# Designing a minibinder against a YhcH/YjgK/YiaL family protein

The site on this YhcH/YjgK/YiaL family protein from Alistipes indistinctus mixes acidic and basic side chains with small hydrophobic patches. A binder has to cover those patches while accommodating charges of both signs. All structures and outcomes described here came from prediction, and none was measured in a laboratory.

Target sequence: MVLDTLTNLPSYNALNSHFAKVCAYLKEAHLSGLPEGRYPIDGDNAYLMISERDLKKPADAALEVHDRYIDIQIVLSGREGFGWKDRSRCAAPRGAMNTEKDVMFYDDEPSTYFTLGEGEIGIFFPQDAHAPLVGDGRVKKAVVKVKVE

Starting binder, the first lead: QYRPYSDEEFERRFEEALEEARRMLREEGGGEGEPPRDEIYDRAYDIMEVRLDDQQSADFLEYYKRLRQ

Co-folded model of the target and the binder:
């Protein structure tokens, strides 16, 4: 897992060959001005989702994992809480991997909680079980999906 | 912890997404004619995906498959 600012995202370009194109796209995108929607970046290799969401209590935020995509989650407005746990330590699956949605859930309690503010990012790899949308109020966020190599 | 949306709740939300999708497609096509039904449904699905969290989106996919059978 990486916690940082959006400005520092290019520092991680060595981690995945698609990150450089993602960084170039995000530099030009004016994310805070984008309406909710799904935006292509690089075909199946990378795409962006912009959404506004109500936050939820920790008990309502399940840990999730992805097999085929890395999440770059970016807070655009408000504050978003997250739970995190190492996937290998999750013992309570809520079902099987949904291969069409590239998502699996766990009922395990997160081992760590943290909060991201405006302009801050979390990068979640397949080994990072994460529970987004924790808190009170609303958030506007971007999620970039980047294909694992 | 997690309480899934009922089929009724998905139906209500999807009907709203269908109306928005239809309006957007008519505007994109210059305001004339009814957009093809499959295009309206595809656009409405994308609207739902943006509005739902990941668990709700996975549940909606199963609802959507039943609807399109």
């Amino acid at each position: 897992m990486v916690l940082d600012t959006l400005t520092n995202l290019p520092s991680y370009n060595a981690l995945n060959s698609h990150f450089a194109k993602v960084c170039a796209y995000l530099k030009e995108a004016h994310l805070s001005g984008l309406p909710e929607g799904r935006y292509p970046i690089d075909g199946d290799n990378a795409y962006l989702m912009i959404s506004e969401r109500d936050l939820k209590k920790p008990a309502d935020a399940a840990l999730e994992v992805h097999d085929r995509y890395i999440d770059i989650q970016i807070v655009l407005s408000g504050r978003e809480g997250f739970g995190w746990k190492d996937r290998s330590r999750c013992a309570a699956p809520r079902g099987a991997m949904n291969t069409e949605k590239d998502v699996m859930f766990y009922d395990d309690e997160p081992s760590t909680y943290f909060t991201l503010g405006e302009g801050e990012i979390g990068i979640f790899f397949p080994q990072d079980a994460h529970a987004p949308l924790v808190g009170d109020g609303r958030v506007k966020k971007a999620v970039v999906k980047v294909k694992v190599e | 912890q997690y309480r899934p949306y009922s089929d009724e709740e998905f139906e209500r939300r999807f009907e709203e997404a269908l109306e928005e999708a239809r309006r957007m497609l008519r505007e994109e096509g210059g305001g004339e004619g009814e957009p093809p039904r499959d295009e309206i449904y595809d656009r409405a699905y994308d609207i739902m995906e943006v509005r739902l969290d990941d668990q709700q989106s996975a549940d909606f996919l199963e609802y959507y498959k039943r609807l399109r059978q």

The 69-residue binder made contact mainly through its second and third helices and the loop between them. In helix 2, E49 paired with target R38 and K101, while V50 lay against target E36, G37 and M49. Helix 3 ran past target E64, F105, E100 and K101. Each variant was made from the current lead and compared with it.

## Y2S and E49W

Combining Y2S with E49W greatly reduced predicted binding, and the binder could no longer be placed reliably. Y2, in the N-terminal loop, had only grazed target R94, whereas E49 had formed salt bridges with target R38 and K101. Replacing that carboxylate with a bulky, neutral ring was the likelier cause, although the changes were not separated.

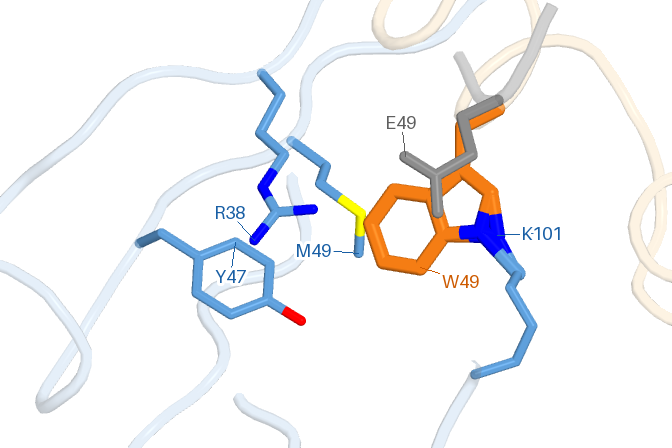
E49W near target R38, M49 and K101, with the old side chain gray, the new one orange and target residues blue. In every panel, a dashed line is a polar contact in that particular model; the text counts only contacts that most of the models share.

## V50S and R51N

With V50S and R51N in helix 2, predicted affinity was much lower. No dependable binding arrangement emerged. V50 had rested against target E36, G37 and M49 and made a backbone hydrogen bond to target R53, which R51 touched only lightly. Serine would cover that surface poorly, but R51N may also have contributed.

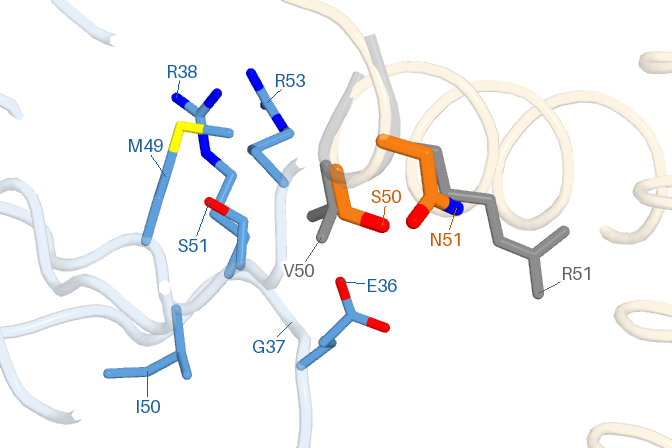
V50S and R51N laid onto the earlier design's pose, near target E36, G37, M49 and R53.

## L52F

The loop change L52F reduced predicted binding. Phenylalanine kept leucine's backbone hydrogen bond to target R53 and added no contact, while binder S57 lost its hydrogen bond to target K101. The ring may have disturbed the approach to helix 3, but the contacts gave no clear explanation.

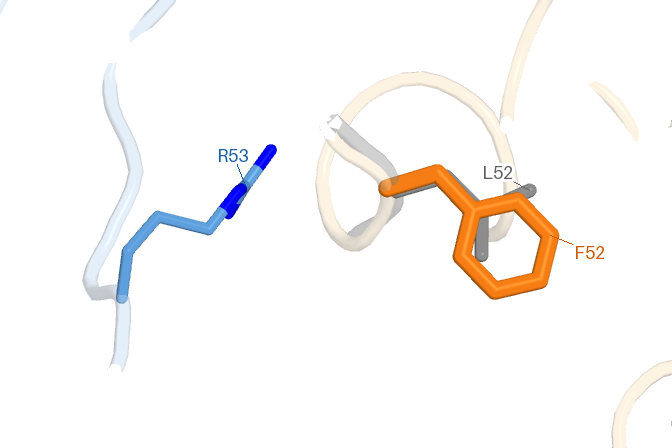
L52F beside target R53.

## E49W and L52F

Together, E49W and L52F gave far lower predicted affinity. The modelled placement became uncertain, leaving no reliable counterpart to E49's salt bridges or L52's backbone hydrogen bond. Since L52F alone had cost less, tryptophan at position 49 probably added to the damage.

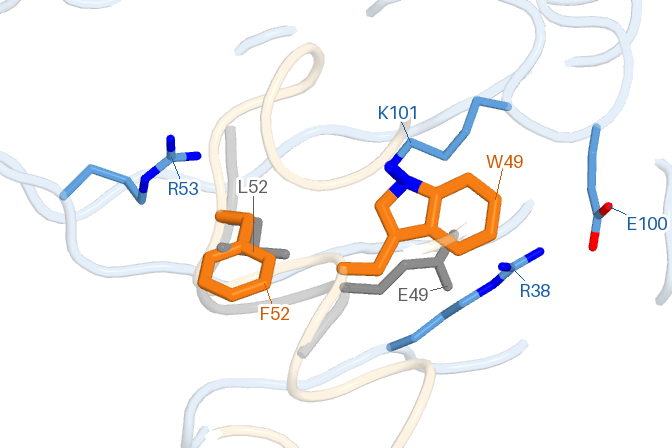
E49W and L52F with target R38, R53, E100 and K101.

## Q1G

Predicted binding was essentially unchanged by Q1G at the N-terminus. Glutamine had brushed target A59 and D60, and glycine formed a backbone-to-backbone hydrogen bond with A59. A bond at a flexible chain end may be worth little, and the change was not kept.

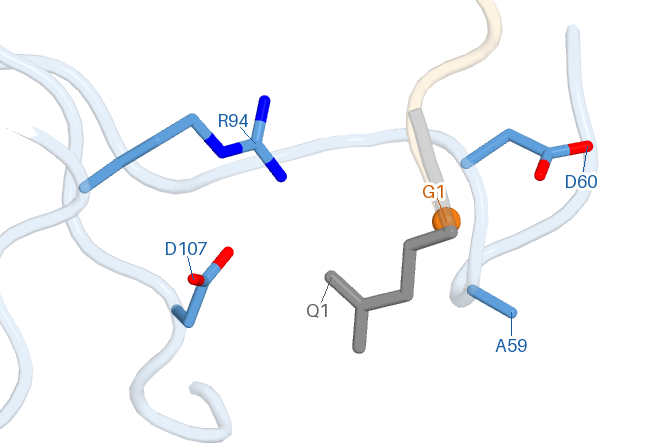
Q1G near target A59, D60 and R94.

## I47L

I47L, in helix 2, improved predicted binding and became the current lead. Isoleucine had made no consistent target contact, but leucine settled against target E36, as did binder R51. V50 left E36 and moved its backbone hydrogen bond from target R53 to S51. Leucine branches farther from the backbone, which plausibly helped it reach the glutamate's nonpolar carbons.

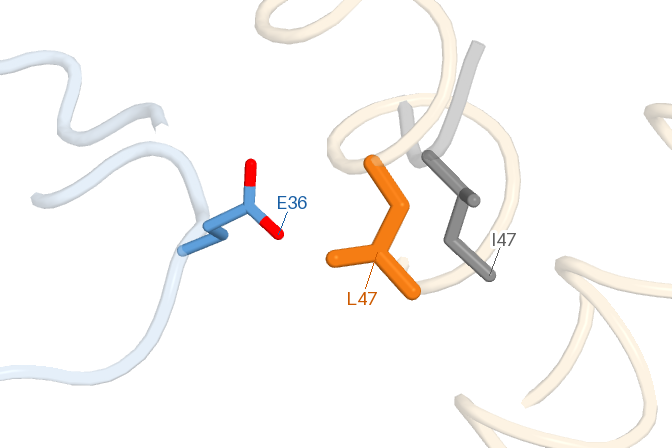
I47L beside target E36.

## E49I

Predicted affinity was lower with E49I. The salt bridges to target R38 and K101 gave way to a glancing contact with K101, and binder S57 lost its hydrogen bond to that lysine. A new salt bridge between binder D53 and target R53 evidently did not compensate for leaving those basic residues without their acidic partner.

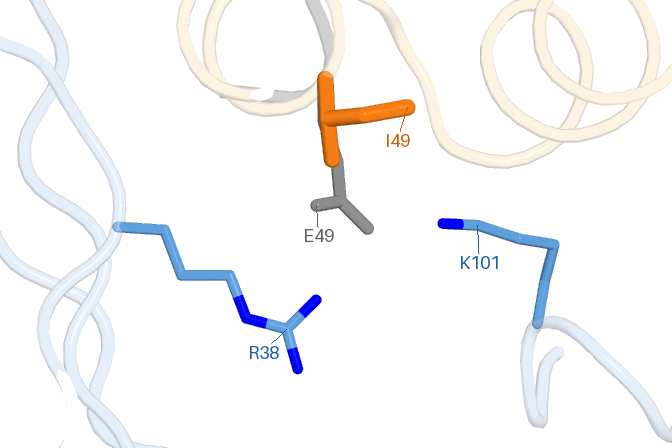
E49I with target R38 and K101.

## S57A

S57A, in helix 3, left predicted binding about the same and was not adopted at this stage. Alanine gave up serine's hydrogen bond and only skimmed target K101, while binder D53 gained a salt bridge to target R53. The hydroxyl appeared dispensable, though that gain may have masked a cost.

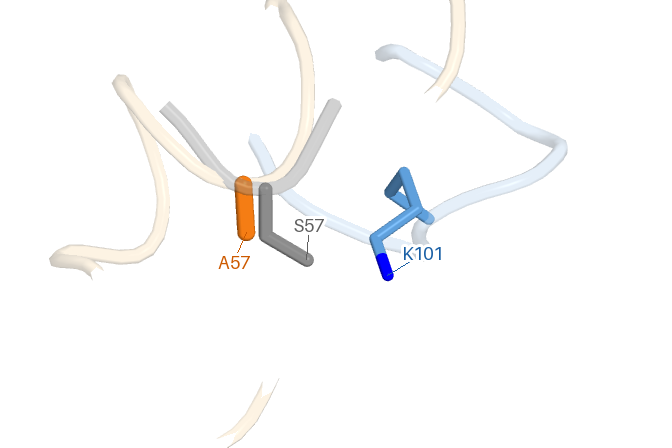
S57A beside target K101.

## E49Q

The change E49Q reduced predicted binding. Glutamine hydrogen-bonded to target K101 but could not reproduce the salt bridges to K101 and R38, and binder S57 again lost its hydrogen bond. Because glutamine is nearly the same shape as glutamate, the result pointed to charge as the important property here.

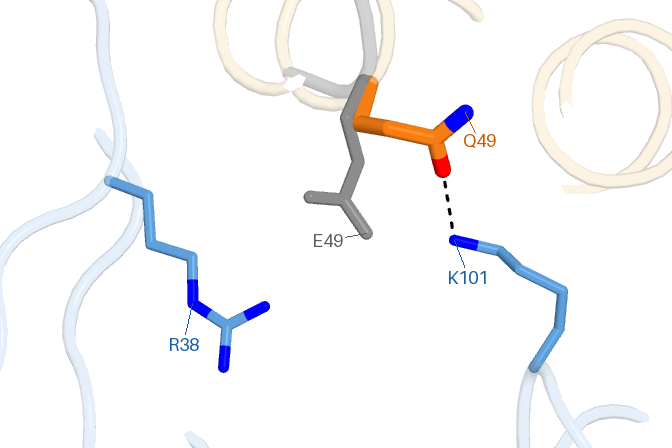
E49Q with target R38 and K101.

## A58R and L61R

Introducing A58R and L61R into helix 3 sharply reduced predicted binding. The complex had no trustworthy modelled arrangement. A58 had sat at the edge of contact with target N98 and K101, and L61 had lain against target E100 and K101. Added positive charge near the lysine, crowding or lost leucine packing could each have been responsible.

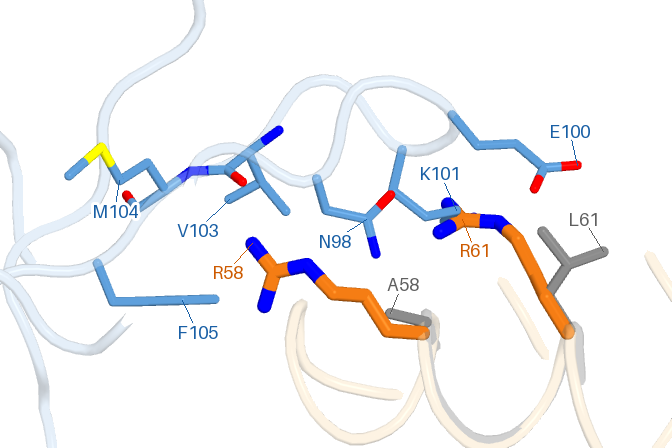
A58R and L61R laid onto the earlier design's pose, near target N98, E100 and K101.

## Y2D and D54E

Y2D with D54E made no appreciable difference to predicted affinity. Position 2 lost its faint contact with target R94. At the start of helix 3, E54 retained aspartate's packing against target E64 and F105, reached target V103 and formed a salt bridge with target K145. Its charge still lay close to E64, which may have offset those gains. Neither change was kept.

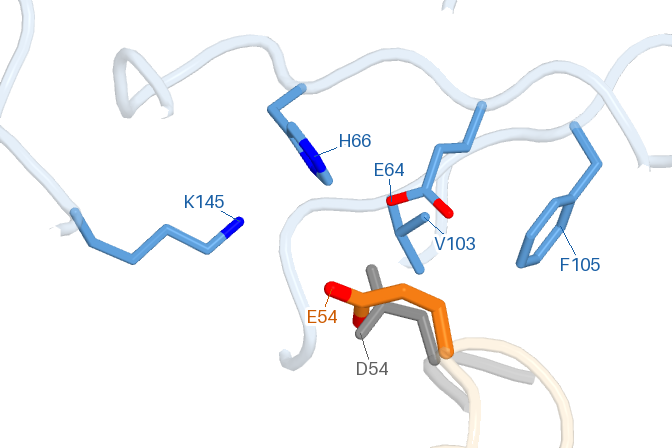
D54E among target E64, V103, F105 and K145.

## E62R

Predicted affinity was much lower after E62R in helix 3. Glutamate had sat near the like charge of target E100, so a reversal might have seemed attractive, yet arginine made no lasting target contact. The contacts did not explain a loss this large.

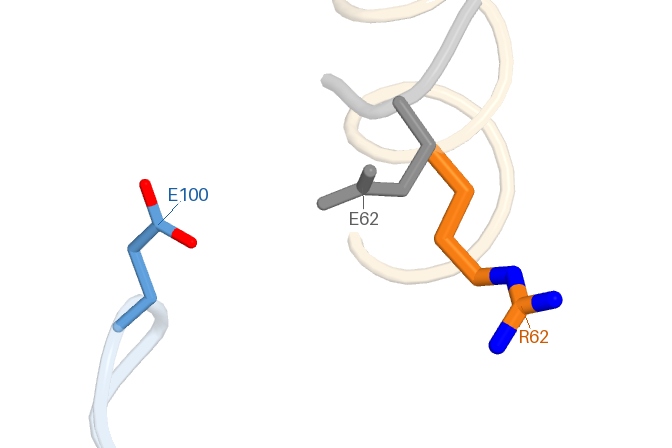
E62R with target E100.

## D54S

With D54S, predicted binding improved, and this variant became the current lead. Serine kept the contact with target F105 and hydrogen-bonded to target E64, where aspartate had set one negative charge beside another. Exchanging repulsion for a hydrogen bond was the likely benefit, consistent with the lack of gain when glutamate occupied this position.

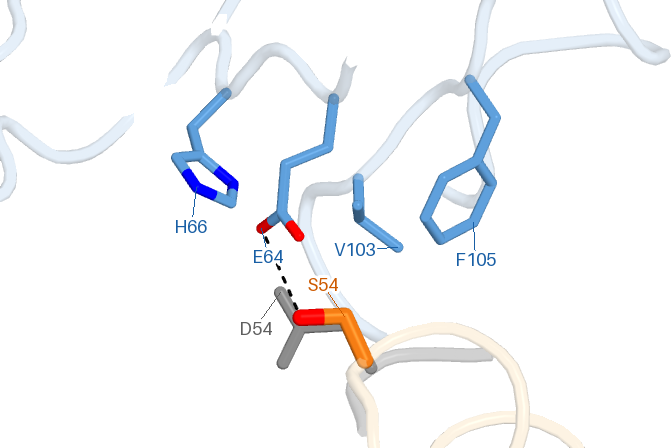
D54S near target E64 and F105.

## V50A and Q55R

Pairing V50A with Q55R gave far lower predicted affinity. Alanine still touched target G37 and made backbone hydrogen bonds to target S51 and R53, but lost valine's packing against target M49 and S51. Binder E49 also slipped off target M49, and binder R51 off target E36.

In helix 3, R55 stayed against target F105 and bonded to the backbone of target D60, but brought positive charge close to target R94. Thinner packing, repulsion or both could have caused the loss.

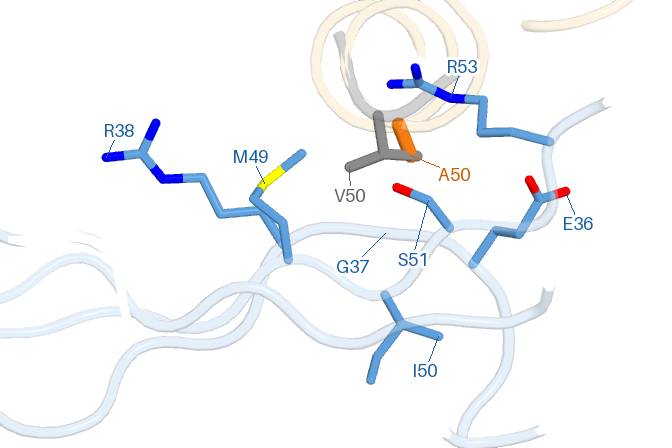
V50A with target G37, M49, S51 and R53.

## Q1G on the I47L and D54S background

On this lead, Q1G left predicted binding much as it was. Glutamine had no persistent target contact, and glycine only brushed target A59 and D60, while binder E49 lost its packing against target M49. The terminus again seemed to matter little, and glutamine stayed.

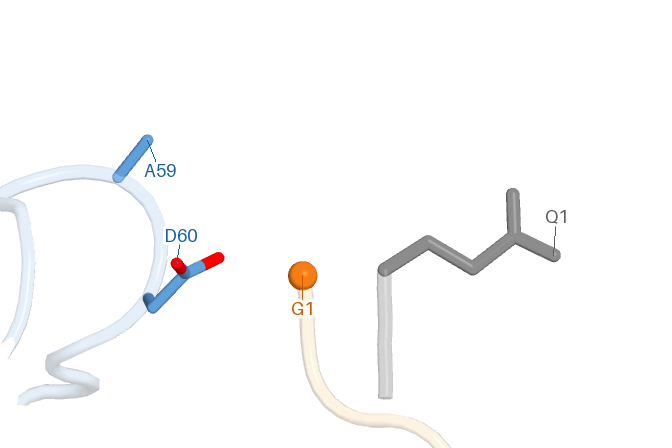
Q1G near target A59 and D60, with the old binder laid onto the new pose.

## S57A and A58V

Predicted affinity was higher with S57A and A58V, and both were carried forward. A57 surrendered the hydrogen bond to target K101, while V58 turned a marginal contact into packing against that lysine. Elsewhere, binder E49 lost contact with target M49, and binder V50 lost its backbone bond to target S51. S57A alone had been neutral on an earlier lead, so valine covering the lysine's hydrocarbon stem was the likelier source of the gain, though A58V was never tried alone.

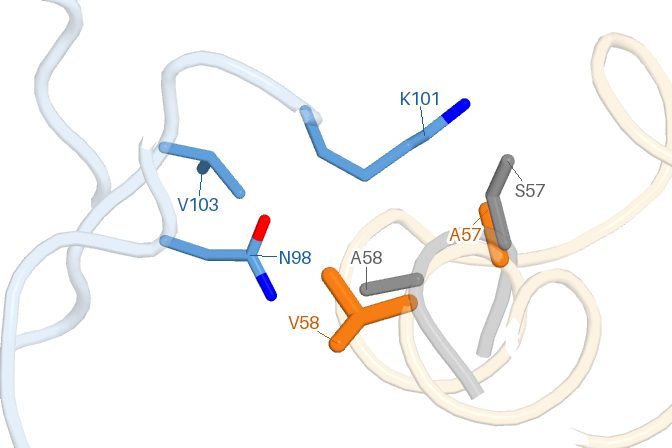
S57A and A58V near target N98, K101 and V103.

## E49D

E49D left predicted binding roughly unchanged and was not adopted. The shorter acid kept the salt bridge to target K101 but lost the one to target R38, and binder V50 regained its backbone bond to target S51. Set beside the neutral replacements, this suggested that charge mattered more than reach.

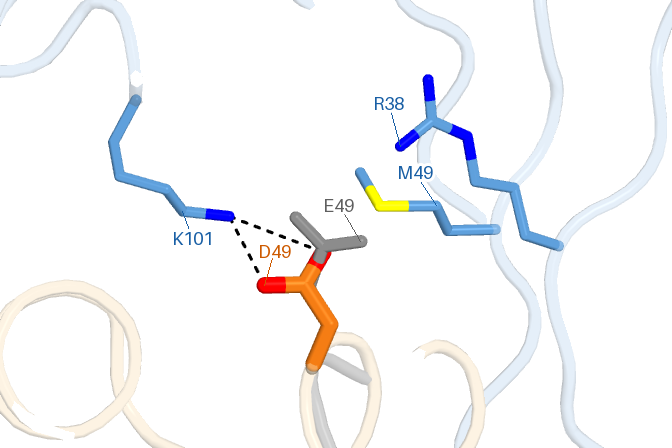
E49D with target R38, M49 and K101.

## The resulting design

The best design carried I47L, D54S, S57A and A58V. Its predicted binding was greatly improved over the start, and its interface was modelled with confidence.

Final sequence: QYRPYSDEEFERRFEEALEEARRMLREEGGGEGEPPRDEIYDRAYDLMEVRLDSQQAVDFLEYYKRLRQ

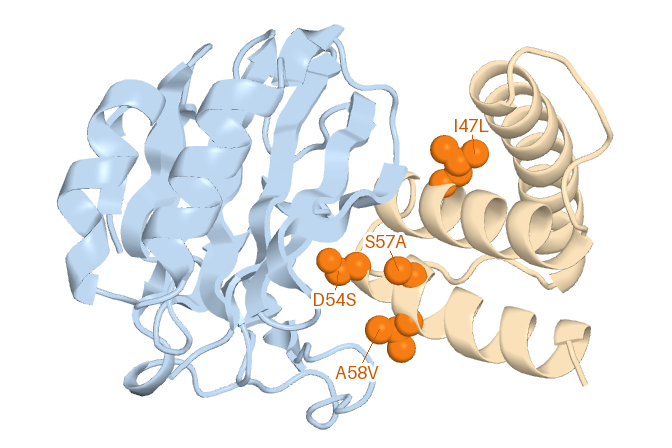
The whole final complex, with the target pale blue, the binder pale orange and side chains that differ from the start as orange spheres.

## What this target wants from a binder

The predictions favored an acid at binder position 49, facing target K101 and R38, and a small, neutral hydrogen-bond donor at 54, facing target E64. They also favored moderate aliphatic side chains: leucine at 47 against target E36, valine at 50 over target G37, M49 and S51, and valine at 58 with leucine at 61 along target K101. The evidence for 50, 58 and 61 came only from paired changes.

The final model also included salt bridges from binder R51 to target E36, binder D53 to target R53 and K56, and binder K65 to target E100. Binder Q55 hydrogen-bonded to target R94 and lay against target F105. The N-terminus offered little, and position 57 accepted serine or alanine.

The predictions argued against neutral residues at 49, phenylalanine at 52 and arginine at 62. Variants that shrank V50 or placed arginine at 55, 58 or 61 also fared poorly, though none of those changes was isolated.